# Side-chain swaps in a nanobody against a CopG family protein

The target is a CopG family ribbon-helix-helix protein from Haloferacales: MPRMDHNPTSRVSFGIDDDVLDEFDGICDDEGVSRSERLRALVKQDVARHSDDDQDGMTLPETDRLTDAYLTLLDAAEPLHDAGLRVSREAAMNRLYSNDTPKSAVMDELIRPLKKQGFVKIDPAMSTVWITVRPPE

The starting binder is a nanobody (VHH): QLQLVESGGGLVQAGGSLRLSCTASGSHYAMGWFRQGPGKEREFVAVIIIKYGLTYYVDSVKGRFTISRDNAKNTLYLQMNSLKSEDTAVYYCAAWVLSPGIRRYWGKGTRVTVSS

Structure prediction before any mutation:
Amino acid sequence: MPRMDHNPTSRVSFGIDDDVLDEFDGICDDEGVSRSERLRALVKQDVARHSDDDQDGMTLPETDRLTDAYLTLLDAAEPLHDAGLRVSREAAMNRLYSNDTPKSAVMDELIRPLKKQGFVKIDPAMSTVWITVRPPE
Amino acid sequence: QLQLVESGGGLVQAGGSLRLSCTASGSHYAMGWFRQGPGKEREFVAVIIIKYGLTYYVDSVKGRFTISRDNAKNTLYLQMNSLKSEDTAVYYCAAWVLSPGIRRYWGKGTRVTVSS
């Protein structure tokens, strides 16, 4: 199906050593993404790393506890095509529980407060509940 | 369990530059800098998430400070340019560690004094 873009795009062309491209394609296959999608993600990430808007947009959650949880989720999340940075609810709970926060409390004490403050979204799907982690602006 | 060793603090004139370093032992997924000025609460300065190299800064240092990391040496840097007297503080390195739950470790701090 053709993709509908609302934003202008430019085409970029360049050469890559065949051996390097073959390895990159292998990584893309393992991650279930196209070559183009992974390249776009890497470019966007590099731009975000060097952007003043990215740096200026950092707002931390209100408490140290929620900040630590948010940073943990940023580390745990992975780019999934056009869906953004995602981690399954189960994986998020496995990373976030502790002696101070049992698994049964992770959603109410960590995830839901982060959602209320705008750092994550909870996106139910057919077989999985996804936590979509908002990167800095 | 995890050790953080800061260095690079000192006395510098306003408008000057200074580079802080922090070497971490052990496994971690993020490192950052906090600071505590005279009579103030400890405040966030900058953090880097090692996966994908995402960085974040507090507004007051944006454009003047740069956080970076040498992955091979597990060494965190904070390049501080255009220093102001308000930047005077003890700077603390922090690291976030994988374990059941969330653990953040602190260094002992390195003092930065910006003179007018």
């Amino acid at each position: 199906m053709p993709r509908m873009d609302h934003n202008p795009t430019s085409r970029v062309s360049f050469g890559i050593d065949d051996d390097v491209l073959d390895e990159f394609d292998g990584i893309c296959d393992d991650e279930g993404v196209s070559r183009s999608e992974r390249l776009r993600a890497l470019v966007k990430q590099d731009v975000a790393r060097h952007s003043d808007d990215d740096q200026d947009g950092m707002t931390l959650p209100e408490t140290d506890r929620l900040t630590d949880a948010y940073l943990t989720l940023l580390d745990a999340a992975e780019p999934l095509h056009d869906a953004g940075l995602r981690v399954s609810r189960e994986a998020a709970m496995n990373r976030l529980y502790s002696n101070d926060t049992p698994k049964s409390a992770v959603m109410d004490e960590l995830i839901r407060p982060l959602k209320k403050q705008g750092f994550v979204k909870i996106d139910p799907a057919m077989s999985t509940v996804w936590i979509t982690v908002r990167p800095p602006e | 369990q995890l050790q953080l060793v800061e260095s690079g603090g000192g006395l510098v004139q306003a408008g000057g530059s200074l580079r802080l370093s922090c070497t971490a032992s052990g496994s971690h997924y993020a490192m950052g800098w906090f600071r505590q000025g005279p009579g103030k609460e400890r405040e966030f300065v900058a953090v880097i998430i090692i996966k994908y190299g995402l960085t974040y800064y507090v507004d007051s240092v944006k454009g003047r400070f740069t956080i970076s990391r040498d992955n091979a040496k597990n060494t965190l840097y904070l390049q501080m340019n255009s220093l102001k007297s308000e930047d005077t503080a003890v700077y603390y390195c922090a690291a976030w560690v994988l374990s059941p739950g969330i653990r953040r470790y602190w260094g002992k701090g390195t003092r930065v004094t910006v003179s007018s």

The site centres on a helical stretch of the target bearing D64, D68, L71, T72 and D75. Around it lie strand residues E78 and P79 and loops carrying M58 to L60, Y97 and P136. Both chains are numbered sequentially, without an antibody numbering scheme. All structures and binding outcomes here are computed predictions, and none comes from an assay.

## The acidic helix and its surroundings

The R104L mutant is predicted to bind far less strongly than the starting design, which remains the current lead. Binder R104 forms a salt bridge with target D68, and with leucine there the complex cannot be modelled reliably. Loss of the charge pairing is the likely cause.

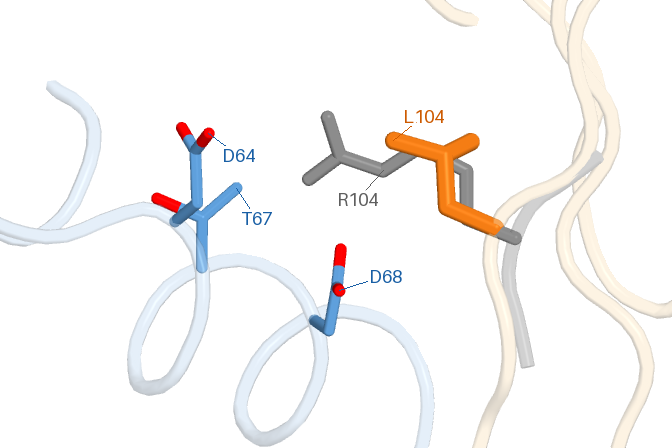
R104L is shown near target D64, T67 and D68, with the old side chain gray, the new one orange and target residues blue. Throughout, dashed lines are the polar contacts of just the one model drawn; the text goes by what most predictions agree on, which may be fewer bonds.

For G101P, computed affinity shows no real departure from the current lead. Binder G101 makes a main-chain hydrogen bond with target Y97, whereas proline, which lacks an amide hydrogen, only grazes it. Binder K51 also loses its bond to the target A77 backbone, but new contacts of binder I50 and K51 with target E31, V33 and R38 may compensate.

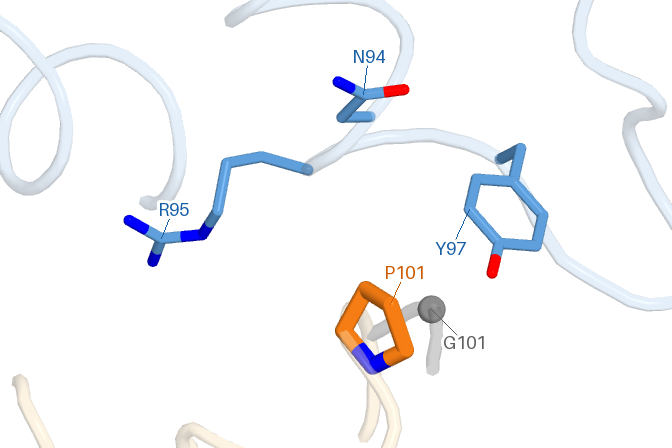
G101P is shown beside target N94, R95 and Y97.

In the R104S mutant, predicted recognition of the target is far poorer than in the current lead. No dependable binding arrangement emerges, suggesting that a short, neutral polar group cannot replace the arginine that reaches target D68.

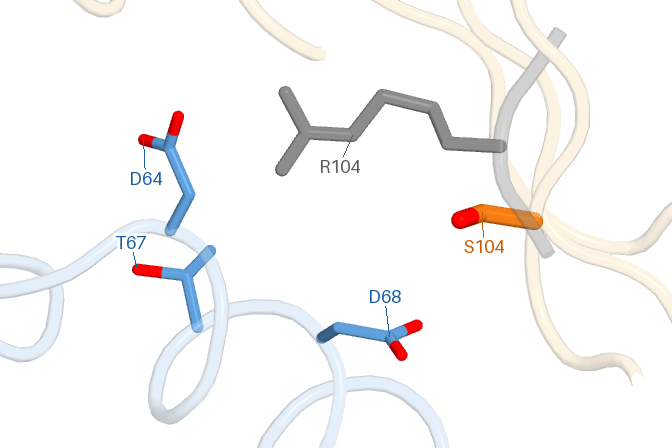
R104S is shown with target D64, T67 and D68.

With Y29N, the modelled association is about as strong as in the current lead. Binder Y29 lies against target T72 and D75 and hydrogen-bonds to T72, while asparagine only brushes D75. The binder shifts and loses contacts with target A69, A77 and Y97, yet seems to tolerate losing the ring.

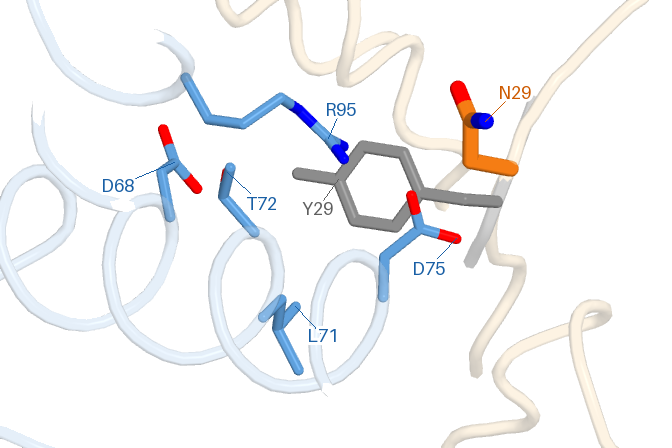
Y29N is shown among target D68, L71, T72, D75 and R95.

The T55Y mutant is expected to bind about as strongly as the current lead. Binder T55 has no persistent partner, and tyrosine brings a backbone hydrogen bond with target Q45. Binder P100 meanwhile leaves target Y97, which may cancel any gain.

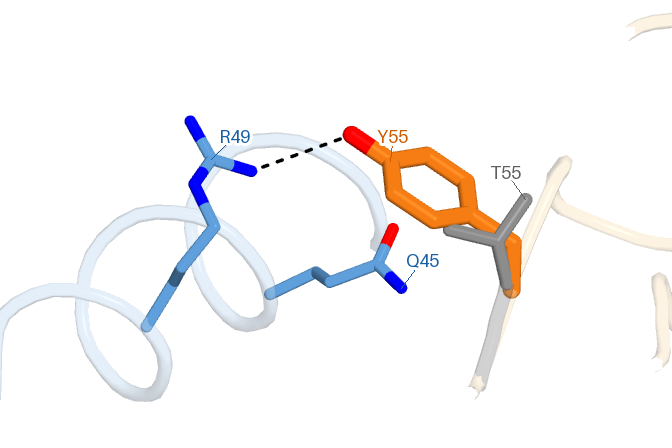
T55Y is shown near target Q45 and R49.

For Y29W, predicted affinity is essentially unchanged. Tryptophan gives up the hydrogen bond to target T72 but spreads over L71 as well as T72 and D75. Elsewhere, binder K51, W96 and P100 give up some contact with target A77, D68 and Y97, respectively, so the larger ring appears to bring no net benefit.

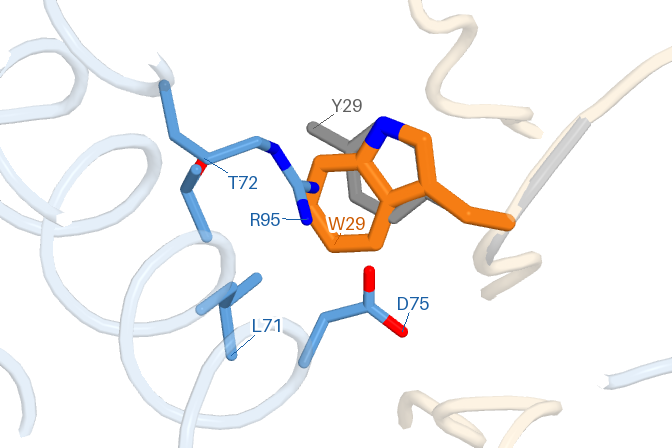
Y29W is shown with target L71, T72, D75 and R95.

In the G53Y mutant, computed recognition stays level with the current lead. Tyrosine rests against target R38, where glycine had no lasting contact, but binder Y56 comes away from target M58. One contact seems to be traded for another, and the starting design stays the lead.

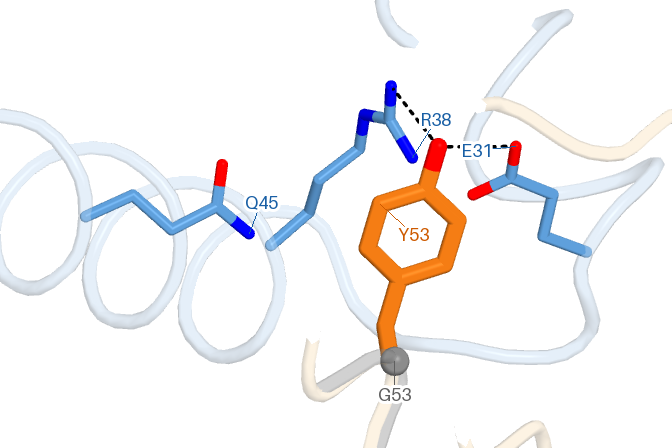
G53Y is shown near target E31, R38 and Q45.

## The surface around target D75 and E78

With K51L/P100S, the predicted association is weaker than in the current lead. Binder K51 normally pairs with target E78 and hydrogen-bonds to the backbone of D75 and A77, while binder P100 sits against target Y97. The mutant cannot be placed with confidence. Leucine can make none of the lysine's polar bonds, a plausible cause, although the effects of the two swaps cannot be separated.

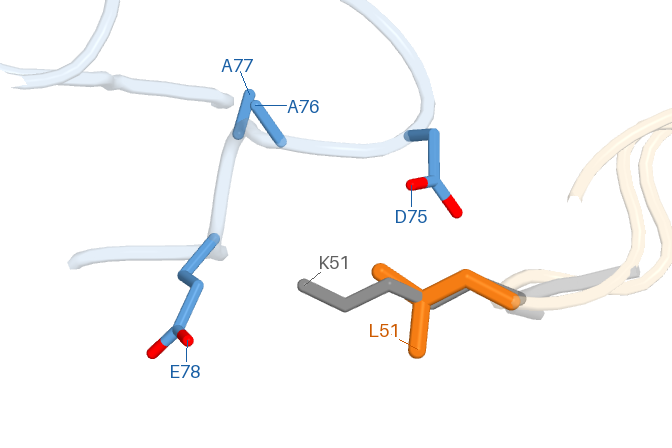
K51L is shown beside target D75, A76, A77 and E78.

The Y29F/L98Y mutant is predicted to bind more strongly and becomes the current lead. Binder F29 keeps the ring against target T72 and D75 without the hydrogen bond. Binder Y98 leans on target R95, which leucine scarcely reached. Binder I102 also gains target T72, while binder K51 loses its bond to the target A77 backbone. Aromatic rings often pack well against arginine, but neither swap can be credited alone.

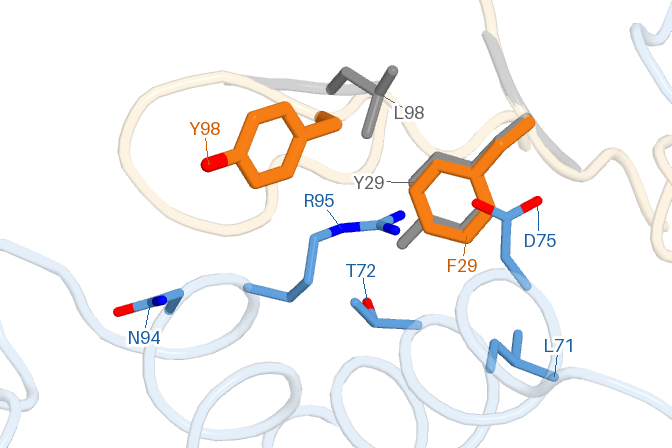
Y29F/L98Y is shown with target L71, T72, D75, N94 and R95.

For Y52R, computed affinity improves on the current lead, and the swap is carried forward. In the preceding lead, binder Y52 contacts target V33, E37, A41 and P79 and hydrogen-bonds to E78. Arginine keeps P79, forms a salt bridge with E78 and bonds to the A77 backbone. Matching the strand's negative charge appears to outweigh both the lost packing and the loss of the bond between binder G101 and target Y97.

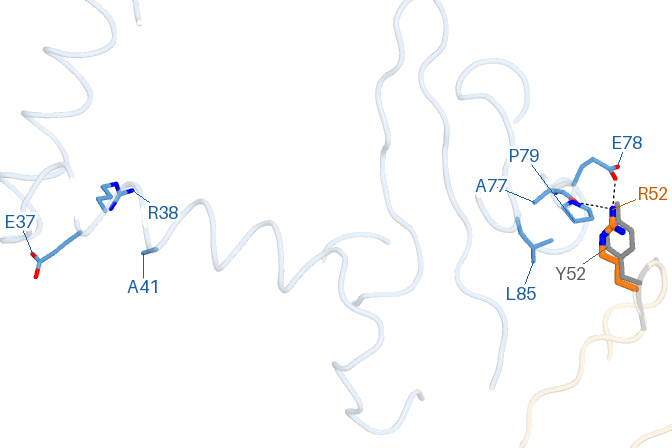
Y52R is shown among target E37, A41, A77, E78 and P79.

## The target L71 patch and its flanks

In the Y56H/W96P mutant, predicted recognition is far poorer than in the current lead, and no trustworthy model of the complex results. Binder Y56 ordinarily covers target M58, T59, L60 and P136, while binder W96 lies on target D68 and L71 and hydrogen-bonds to D68. Both side chains shrink, and proline may also distort the binder loop, so either swap or both could be responsible.

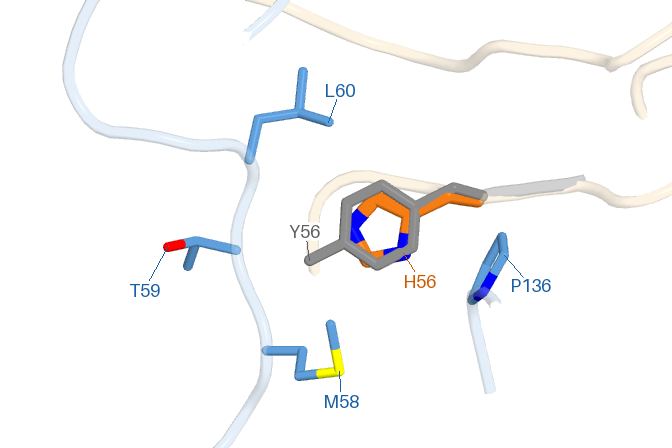
Y56H is shown with target M58, T59, L60 and P136.

With R52V, the modelled association is weaker than in the current lead. Valine keeps none of the arginine's contacts with target A77, E78 and P79, probably because it is short and uncharged. The bond from binder G101 to target Y97 returns but apparently does not make up the difference.

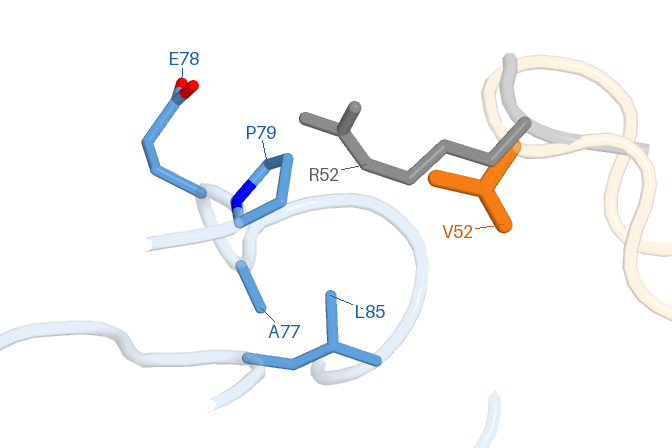
R52V is shown near target A77, E78, P79 and L85.

The R104Y mutant is predicted to bind far less strongly than the current lead. In that lead, binder R104 forms salt bridges with both target D64 and D68. Tyrosine merely skims D68, and binder I102 loses target T72. As with leucine and serine, the missing positive charge is the simplest explanation.

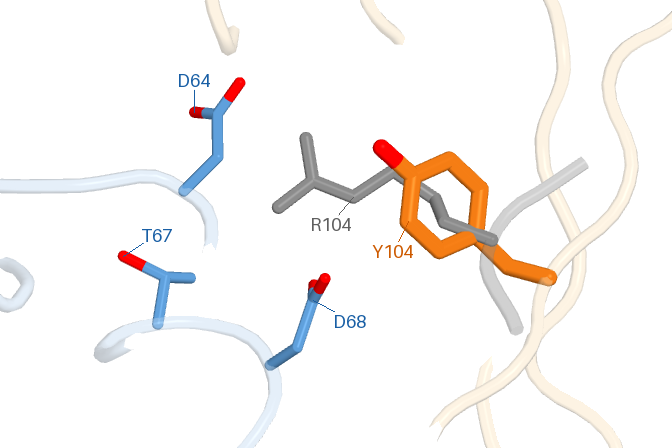
R104Y is shown with target D64, T67 and D68.

For I49L, expected affinity does not depart from the current lead, and isoleucine stays. Binder I49 touches target L71, L74 and D75, whereas leucine keeps only L74. Binder Y98 gains target D75 and binder G101 regains its bond to target Y97, perhaps balancing the narrower contact.

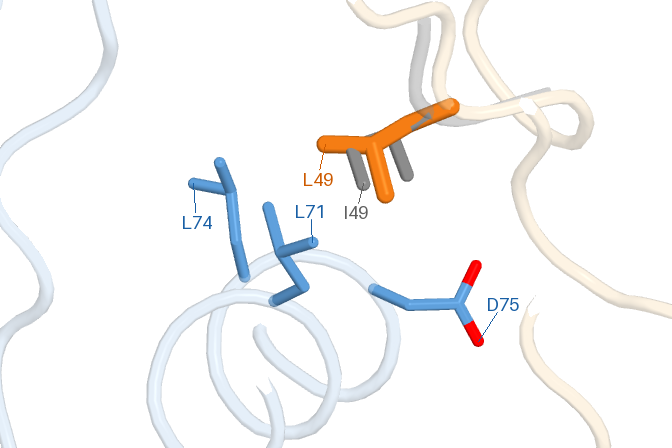
I49L is shown beside target L71, L74 and D75.

## The neighbourhood of target D68 and Y97

In the R52G/I102V mutant, predicted recognition is about equal to that of the current lead, and the pair is not kept. Glycine abandons target A77, E78 and P79. Binder V102 keeps target D68 but not T72, and binder G101 again bonds to target Y97. Since removing R52 was costly before, the two swaps may offset each other.

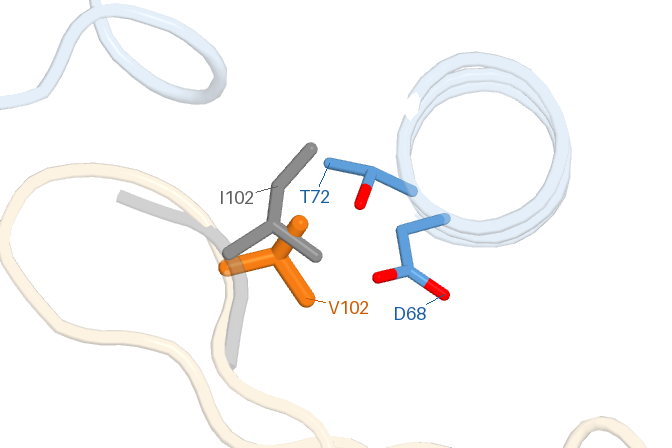
I102V is shown with target D68 and T72.

With K51Y/R104L, the computed association is far weaker than in the current lead, and the binder finds no convincing placement. The swaps remove the charges that pair binder K51 with target E78 and binder R104 with target D64 and D68. R104L alone was very damaging in the starting design, so the share due to K51Y is unknown.

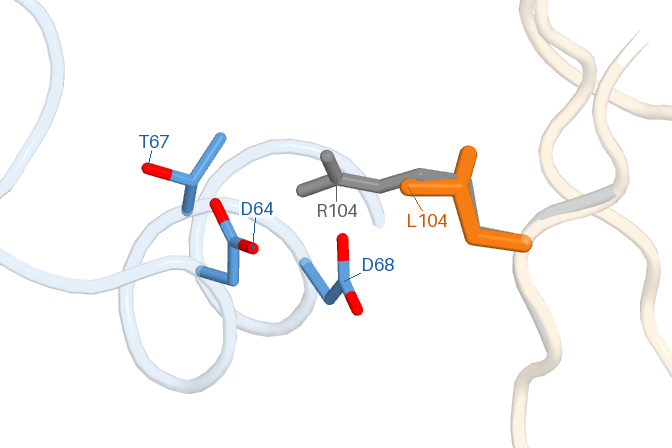
R104L is shown near target D64, T67 and D68.

The P100G mutant is predicted to bind about as strongly as the current lead, which keeps its proline. Binder P100 has no stable contact in this lead, and glycine only brushes target Y97 and S98, so little seems to be at stake.

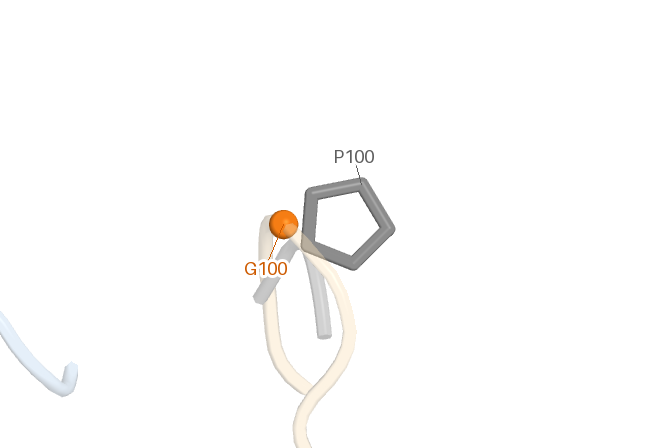
P100G is shown with no target residue close enough to be drawn.

For I102V alone, predicted affinity improves on the current lead, and the swap is kept. The smaller side chain stays against target D68 and releases T72. Binder Y98 now meets target D75, and binder G101 recovers its main-chain bond to target Y97. Trimming the side chain may let the loop settle, but I49L gained the same contacts without benefit, so they do not fully explain the result. The gain supports the idea that I102V masked a cost of R52G.

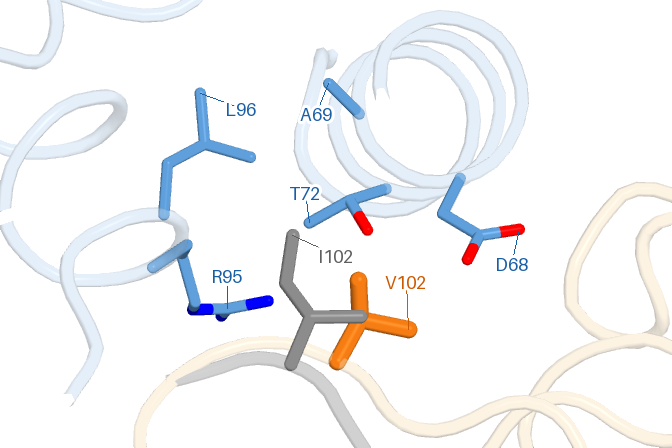
I102V is shown among target D68, A69, T72, R95 and L96.

## The whole interface

The best design carries Y29F/Y52R/L98Y/I102V: QLQLVESGGGLVQAGGSLRLSCTASGSHFAMGWFRQGPGKEREFVAVIIIKRGLTYYVDSVKGRFTISRDNAKNTLYLQMNSLKSEDTAVYYCAAWVYSPGVRRYWGKGTRVTVSS

It is predicted to bind far better than the starting nanobody, with moderate confidence in the modelled interface.

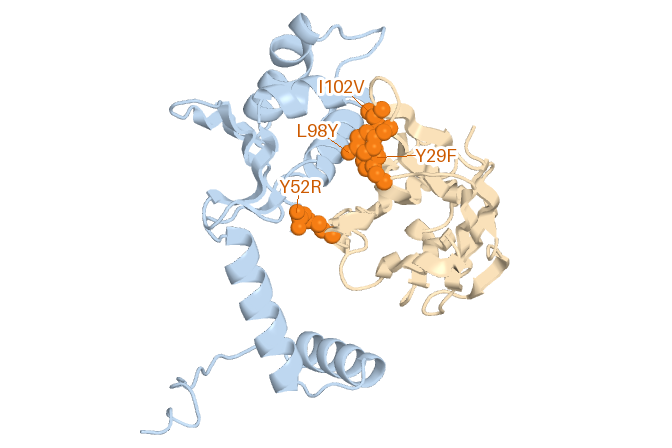
The whole complex is shown with the target pale blue, the binder pale orange and the side chains that differ from the start as orange spheres.

The predictions favor long, positively charged binder side chains facing the target's acidic patches. The clearest case is binder R104 at target D64 and D68, followed by binder R52 at target E78. Binder K51 also pairs with that glutamate, though it was only changed alongside other swaps.

Between these charges, the models place binder F29, V47, I49 and W96 around target L71, with binder F44 and Y56 on the target L60 loop. Binder Y98 packs against and hydrogen-bonds to target D75 and R95, and valine is preferred to isoleucine at binder position 102. Single swaps at binder positions 29, 49, 53, 55, 100 and 101 make little predicted difference, even when they add contacts at the rim. The predictions argue against neutral residues at binder position 104, small uncharged ones at 52, and the paired swaps that remove K51 or replace Y56 and W96.